A binder for this site on a PqqD family protein from Streptomycetaceae must deal with mixed chemistry: strands that offer backbone hydrogen bonds and nonpolar side chains, bordered by both acidic and basic residues. The structures and binding effects described here, however plausible, are computed and have not been measured.

Target: MLTVAPDVYHAGSAEGTAILDARTGRWLMLDTDASRIWQALTVRGGTEGLAEEIAIPAGLDPAAVHQQIRGFLDDLTARGLLTDPAAGPDRSRWGRGRAR

Starting minibinder of 66 residues: SLKFSKKELKSALKVGLKAYKIYKELFKLKGEKEFELVVVIYRKDGYIHLIFPEGISFSIPSDENQ

Co-folded model of the target and the binder:
Amino acid sequence: MLTVAPDVYHAGSAEGTAILDARTGRWLMLDTDASRIWQALTVRGGTEGLAEEIAIPAGLDPAAVHQQIRGFLDDLTARGLLTDPAAGPDRSRWGRGRAR
Amino acid sequence: SLKFSKKELKSALKVGLKAYKIYKELFKLKGEKEFELVVVIYRKDGYIHLIFPEGISFSIPSDENQ
């Protein structure tokens, strides 16, 4: 289960979401589409069912949307904005897991 | 690392959302799902100053009274 990393703060509006990483002073701004993914995680505790919620009304393939959601969450995790407490203190850039 | 009180954090995030709106209006950032800003932040004269790129800046009250 992914959660917001320590010292990362956020606020939303009709325009999207502003995310502040207080450790680095970096800000990430999300549009309304990306904000839906962020809100599912931060409010609902996960993105279960989100791909279908997006894809079905739009006539898109839910599997493709699921992969886009995973890619987005992986990017946020790589930026240090999300963390997986179940993975424990695995904060290293795994040489084995990211070798290429 | 930056250290804000809870009140300061709320004000800073509100300012960040204002900055985002300005960027969208001035630079026509349509179709951008995400974008990152590097902000200079410092305390001076009872305020926290936030200097966003392209000359956009804000000041919020600092909780530190000395």

The binder's first strand pairs with the target backbone at Trp27 and Met29, and its first helix lies across target Tyr9, Ala11 and Ala18. Each step makes replacements in the binder that is best so far, called the incumbent, which changes only when a variant surpasses it.

The Ala12→Ile/Leu17→Lys variant is predicted to bind less avidly than the incumbent. In the binder's helix, Ala12 only grazes target Trp27, while Leu17 rests on target Ala11, Ser13 and Ala18. A charge may suit that patch of small residues poorly, but the variant has no reliable bound model and neither replacement is isolated.

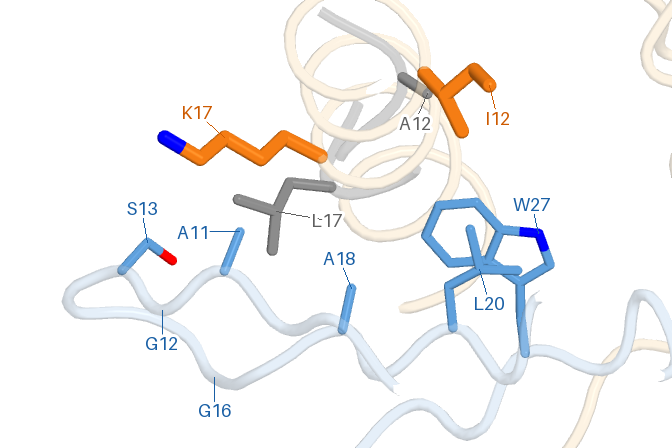
Leu17→Lys/Ala12→Ile near target Ala11, Ser13, Ala18 and Trp27, with old side chains gray, new ones orange and target residues blue. Each close-up shows one of several predicted models, with close polar atoms joined by dashes; the description keeps to bonds found in a majority of the models.

The binder bearing Leu17→Val/Val39→Tyr underperforms the incumbent in prediction, again without a dependable pose. Valine has less reach than leucine and favors helices less, while tyrosine adds bulk where the strand's Val39 meets target Trp27. Either could be responsible.

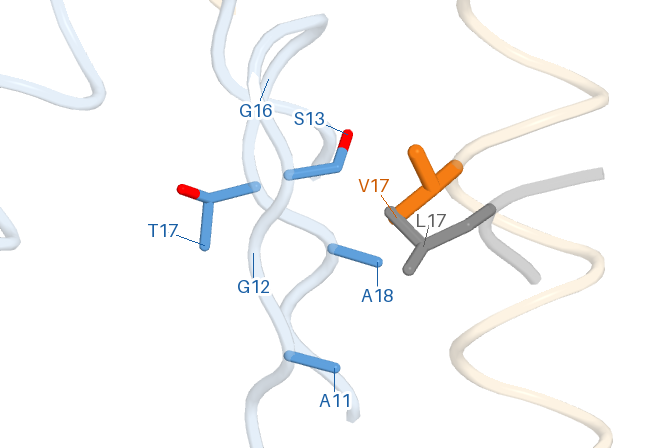
Leu17→Val beside target Ala11, Ser13 and Ala18.

Leu13→Asn/Lys21→Arg is expected to render the binder less potent at binding the target. Binder Leu13 nestles among target Tyr9, His10, Ala11 and Trp27, whereas Lys21 merely brushes target Glu15. Losing the nonpolar leucine seems the likelier cause, although no trustworthy complex emerges to show it.

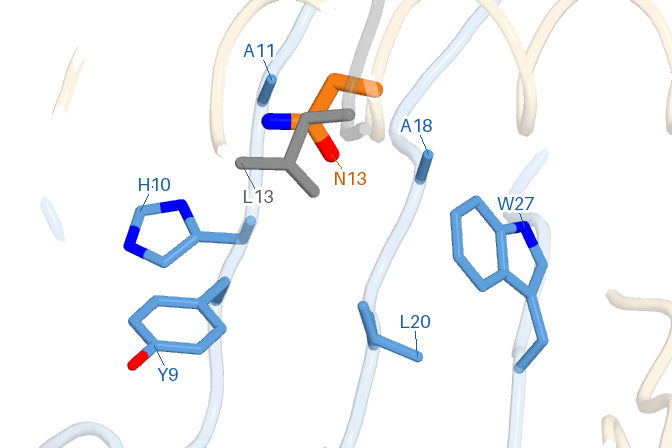
Leu13→Asn among target Tyr9, His10, Ala11 and Trp27.

Introducing Phe35→Leu raises the predicted affinity, and this variant becomes the incumbent. The strand keeps its backbone hydrogen bond to target Met29 but loses the phenylalanine's packing against that residue. The contacts therefore do not explain the gain.

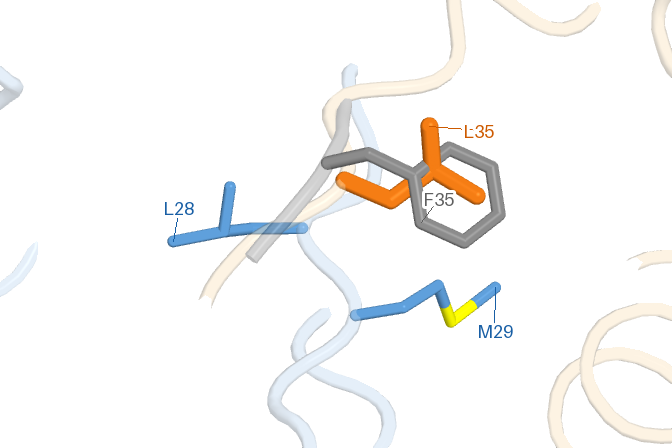
Phe35→Leu beside target Leu28 and Met29.

The Ala12→Ile/Glu34→Ala variant is predicted to bind more avidly than the incumbent, and both replacements join Leu35. Ile12 now packs against target Trp27. Ala34 keeps contact with target Leu28, giving up the glutamate's contact with target Phe72 and salt bridge to target Arg79, but also removing a negative charge near target Asp75. Binder Lys21 leaves target Glu15. Better packing, relief of repulsion or both may account for the gain.

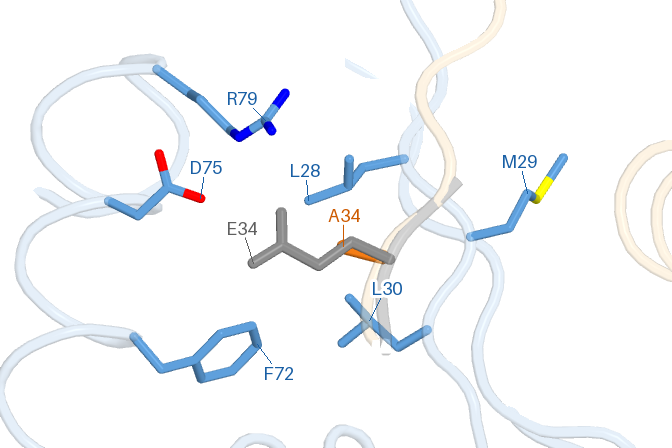
Glu34→Ala near target Leu28, Phe72, Asp75 and Arg79.

The binder bearing Leu35→Tyr is computed to underperform the incumbent. Its backbone hydrogen bond to target Met29 is unchanged, so the contacts offer no reason, but leucine now appears preferable to both aromatic residues tried here.

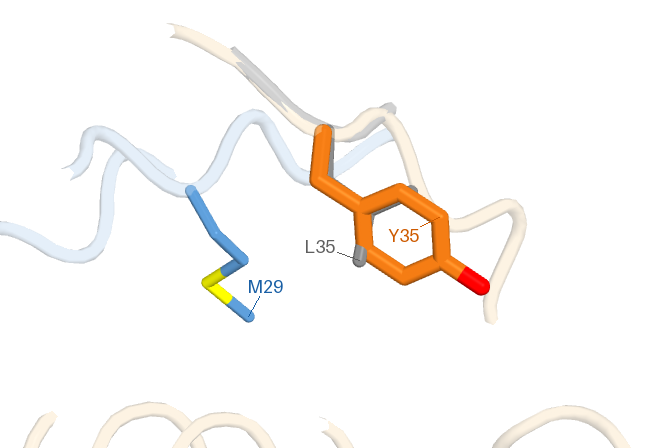
Leu35→Tyr beside target Met29.

Ala34→Glu/Val39→Ser renders the binder far less potent in prediction, with no credible bound arrangement. Ala34 had rested on target Leu28, and Val39 had covered target Trp27 while bonding through its backbone to target Gly25. Returning an acid to the vicinity of target Asp75 may be costly, but this step cannot separate that from the change at position 39.

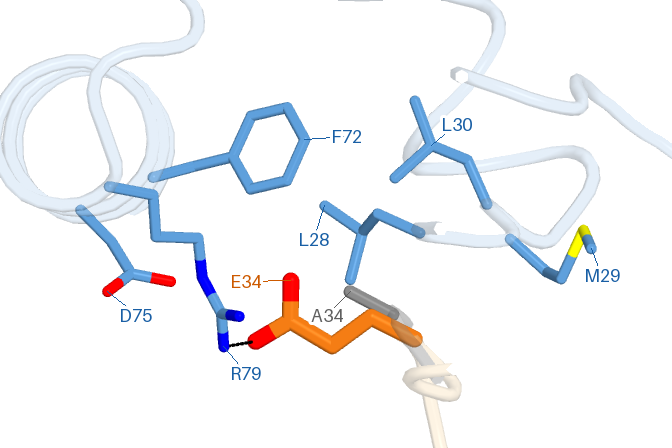
Ala34→Glu near target Leu28, Phe72, Asp75 and Arg79.

Introducing Glu32→Arg/Glu36→Phe sharply lowers the predicted affinity. Binder position 32 stays at the fringe of target Asp31. Phe36 lies against target Leu28 and Arg79, but forfeits the glutamate's salt bridges to target Arg26 and Arg79. That loss is the likelier cause, and new packing by binder Tyr20 and Leu35 does not offset the decline.

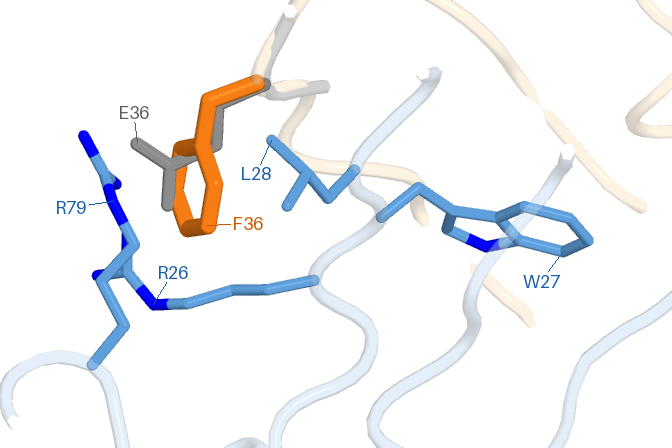
Glu36→Phe near target Arg26, Leu28 and Arg79.

The Leu17→Gln/Leu50→Met variant is expected to bind far less avidly than the incumbent. Leu17 had covered target Ala11, Gly12, Ser13, Thr17 and Ala18; glutamine retains only Ala11 and hydrogen-bonds to the Gly12 backbone. Met50, in the binder's second strand, loses a marginal contact with target Trp27. Binder Leu13 also leaves Trp27, and binder Tyr20 takes over from Lys24 in bonding to the target Glu15 backbone. The new hydrogen bonds seem a poor exchange for nonpolar packing.

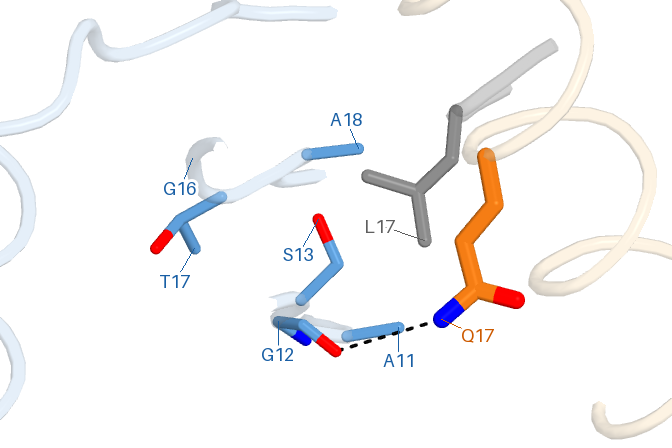
Leu17→Gln near target Ala11, Gly12, Ser13 and Ala18.

The binder bearing Ala34→Glu/Leu35→Phe falls far short of the incumbent in prediction. Phe35 regains packing on target Met29, and Glu34 regains target Phe72 and the Arg79 salt bridge, along with its proximity to target Asp75. This variant differs from the start only by Ile12, suggesting that the isoleucine alone cannot sustain the earlier gains.

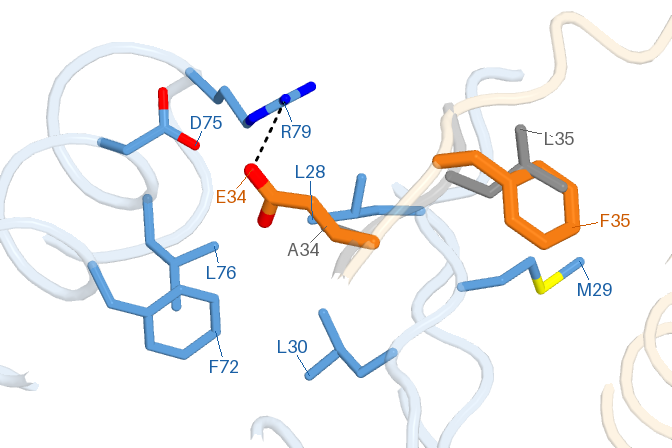
Ala34→Glu/Leu35→Phe near target Met29, Phe72, Asp75 and Arg79.

Leu13→Ile/Leu17→Gln is predicted to render the binder much less potent, and no reliable pose results. Both leucines had pressed the helix against the target strand around Ala11. Isoleucine keeps the nonpolar character but branches closer to the backbone; its effect cannot be separated from that of the polar glutamine.

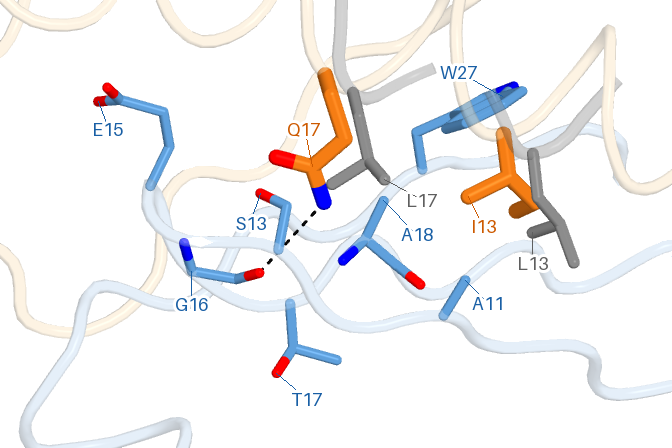
Leu17→Gln/Leu13→Ile near target Ala11, Ser13, Ala18 and Trp27.

Introducing Leu50→Phe greatly lowers the computed affinity. Like leucine, the ring only skims target Trp27, yet binder Leu17 loses target Ala11 and binder Lys24 loses its hydrogen bond to the target Glu15 backbone. The added bulk may act indirectly by shifting the helix.

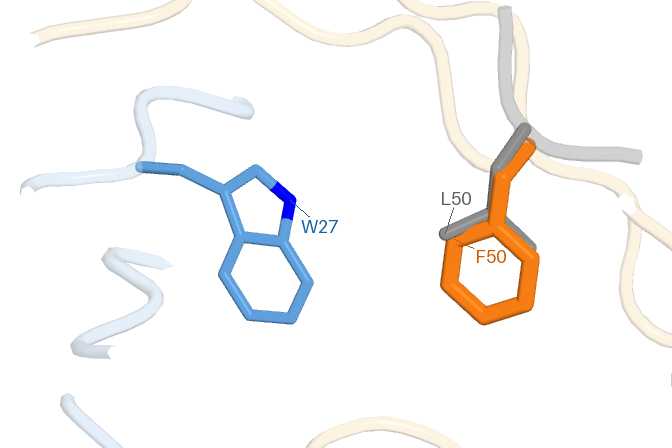
Leu50→Phe beside target Trp27.

The Leu9→Glu/Val39→Gln variant is predicted to bind far less avidly than the incumbent and cannot be placed on the target with confidence. Binder Leu9 had lain against target Tyr9, and Val39 against target Trp27. Long polar side chains may fit poorly at either aromatic residue, but their separate effects are unknown.

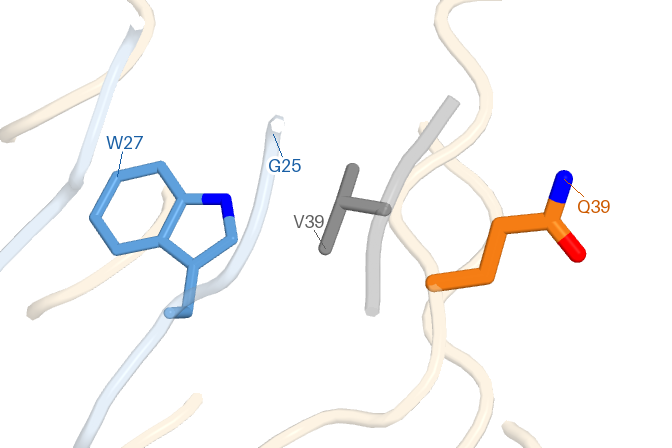
Val39→Gln beside target Gly25 and Trp27.

The binder bearing Ile12→Met/Ala34→Tyr is expected to underperform the incumbent. Tyr34 reaches beyond target Leu28 to Leu30, Phe72, Asp75 and Arg79, hydrogen-bonding to the charged pair, and binder Glu36 and Leu50 also gain packing. Met12, however, only grazes target Leu20 and Trp27. The looser fit at position 12 may outweigh these additions, or the tyrosine may carry a cost that its contacts do not reveal.

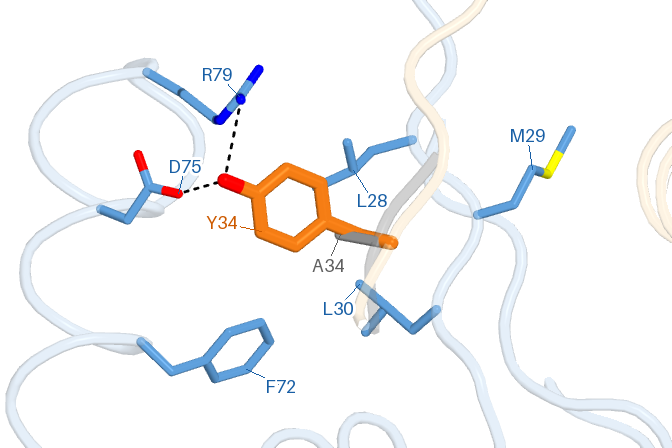
Ala34→Tyr among target Leu28, Leu30, Phe72, Asp75 and Arg79.

Lys3→Ser/Leu35→Met renders the binder less potent in prediction. Binder position 3 makes no lasting target contact with either residue, and Met35 preserves the backbone bond to target Met29. The contacts leave the decline unexplained.

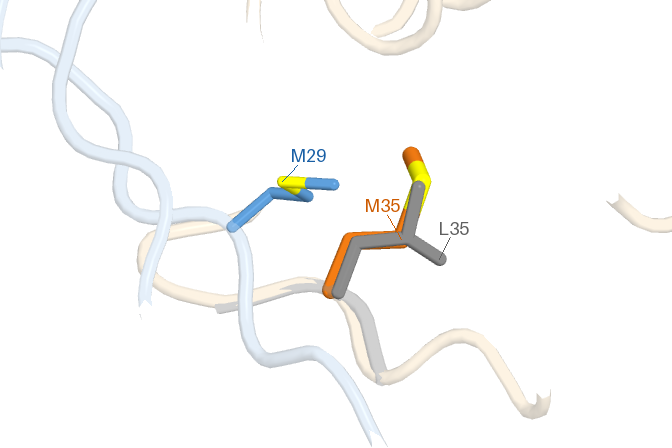
Leu35→Met beside target Met29.

Introducing Glu32→Lys/Val39→Ser raises the predicted affinity, and both replacements enter the incumbent. Ser39 keeps the backbone pairing with target Gly25 and trades valine's packing for hydrogen bonds to target Trp27 and the Gly25 backbone. Lys32 remains only loosely in touch with target Asp31, though the charge reversal could help there. Neither replacement is isolated, but serine is evidently tolerated, which points toward Glu34 as the liability in their earlier pairing.

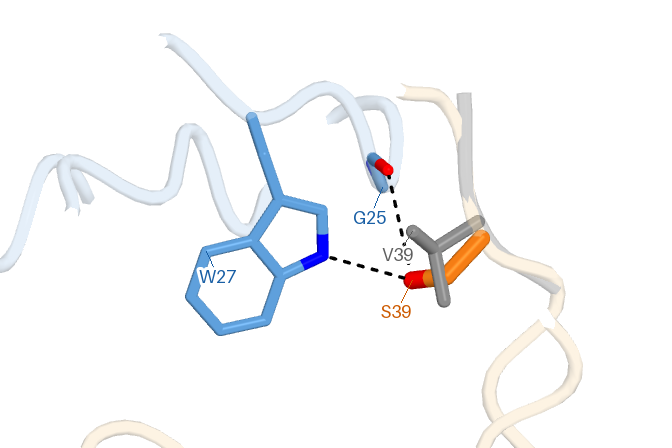
Val39→Ser beside target Gly25 and Trp27.

The Leu17→Glu variant is expected to bind far less avidly than the incumbent. Glutamate touches and hydrogen-bonds to target Ser13 but abandons target Ala11, Gly12 and Ala18. Binder Tyr20 gains contact with target Glu15 and loses its bond to the target Asp31 backbone. This lone replacement supports the inference that the patch needs leucine's nonpolar reach.

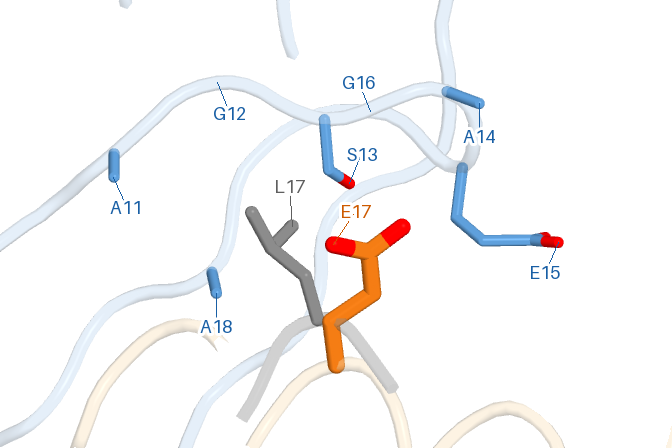
Leu17→Glu near target Ala11, Gly12, Ser13 and Ala18.

The binder bearing Val38→Pro/Asn65→Glu performs much like the incumbent in prediction and is not carried forward. Pro38, like valine, only brushes target Gly25 and Arg26, and binder position 65 makes no persistent target contact in either form. Such peripheral positions plausibly leave binding little changed.

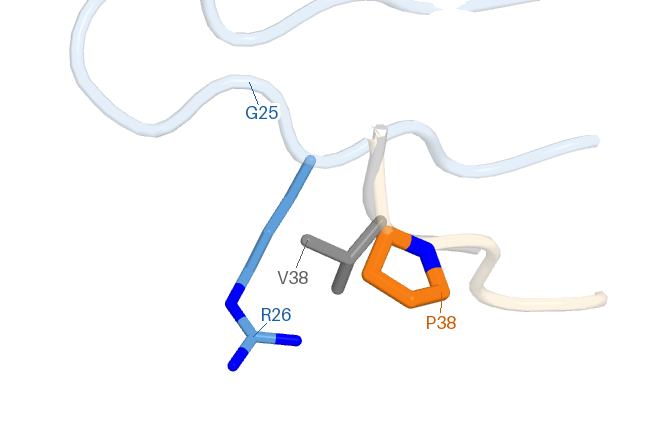
Val38→Pro beside target Gly25 and Arg26.

The best design overall carries Ala12→Ile/Glu32→Lys/Glu34→Ala/Phe35→Leu/Val39→Ser. It is predicted to bind far better than the start, through a confidently modelled interface.

Final sequence: SLKFSKKELKSILKVGLKAYKIYKELFKLKGKKALELVSVIYRKDGYIHLIFPEGISFSIPSDENQ

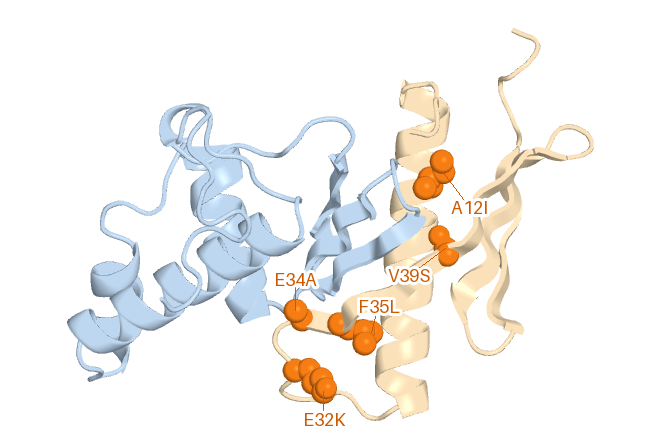
The whole final complex, with the target pale blue, the binder pale orange and side chains that differ from the start as orange spheres.

The predictions favor a binder that pairs its backbone with target Gly25, Trp27, Met29 and Asp31 and lays a nonpolar helix face alongside. On that face they favor Leu9 against target Tyr9, Ile12 and Leu13 against target Trp27, and above all Leu17 over target Ala11 and Ala18; every variant with a shorter, polar or charged residue at 17 fares worse. Binder Tyr20 on target Met29 and Leu30, Ile41 on target Leu20 and Phe52 on target Trp27 also contribute contacts, but are never varied.

Along the binder's strand, the predictions favor small, neutral Ala34 near target Leu28, leucine at 35, acidic Glu36 between target Arg26 and Arg79, and a short hydrogen-bonding Ser39, with Lys32 in the preceding loop. Of these, only Leu35 is shown to help on its own. They disfavor an acid near target Asp75, aromatic residues at binder positions 35 and 50, and, less certainly, long or bulky side chains at 39. Added contacts alone do not ensure better predicted binding at this site.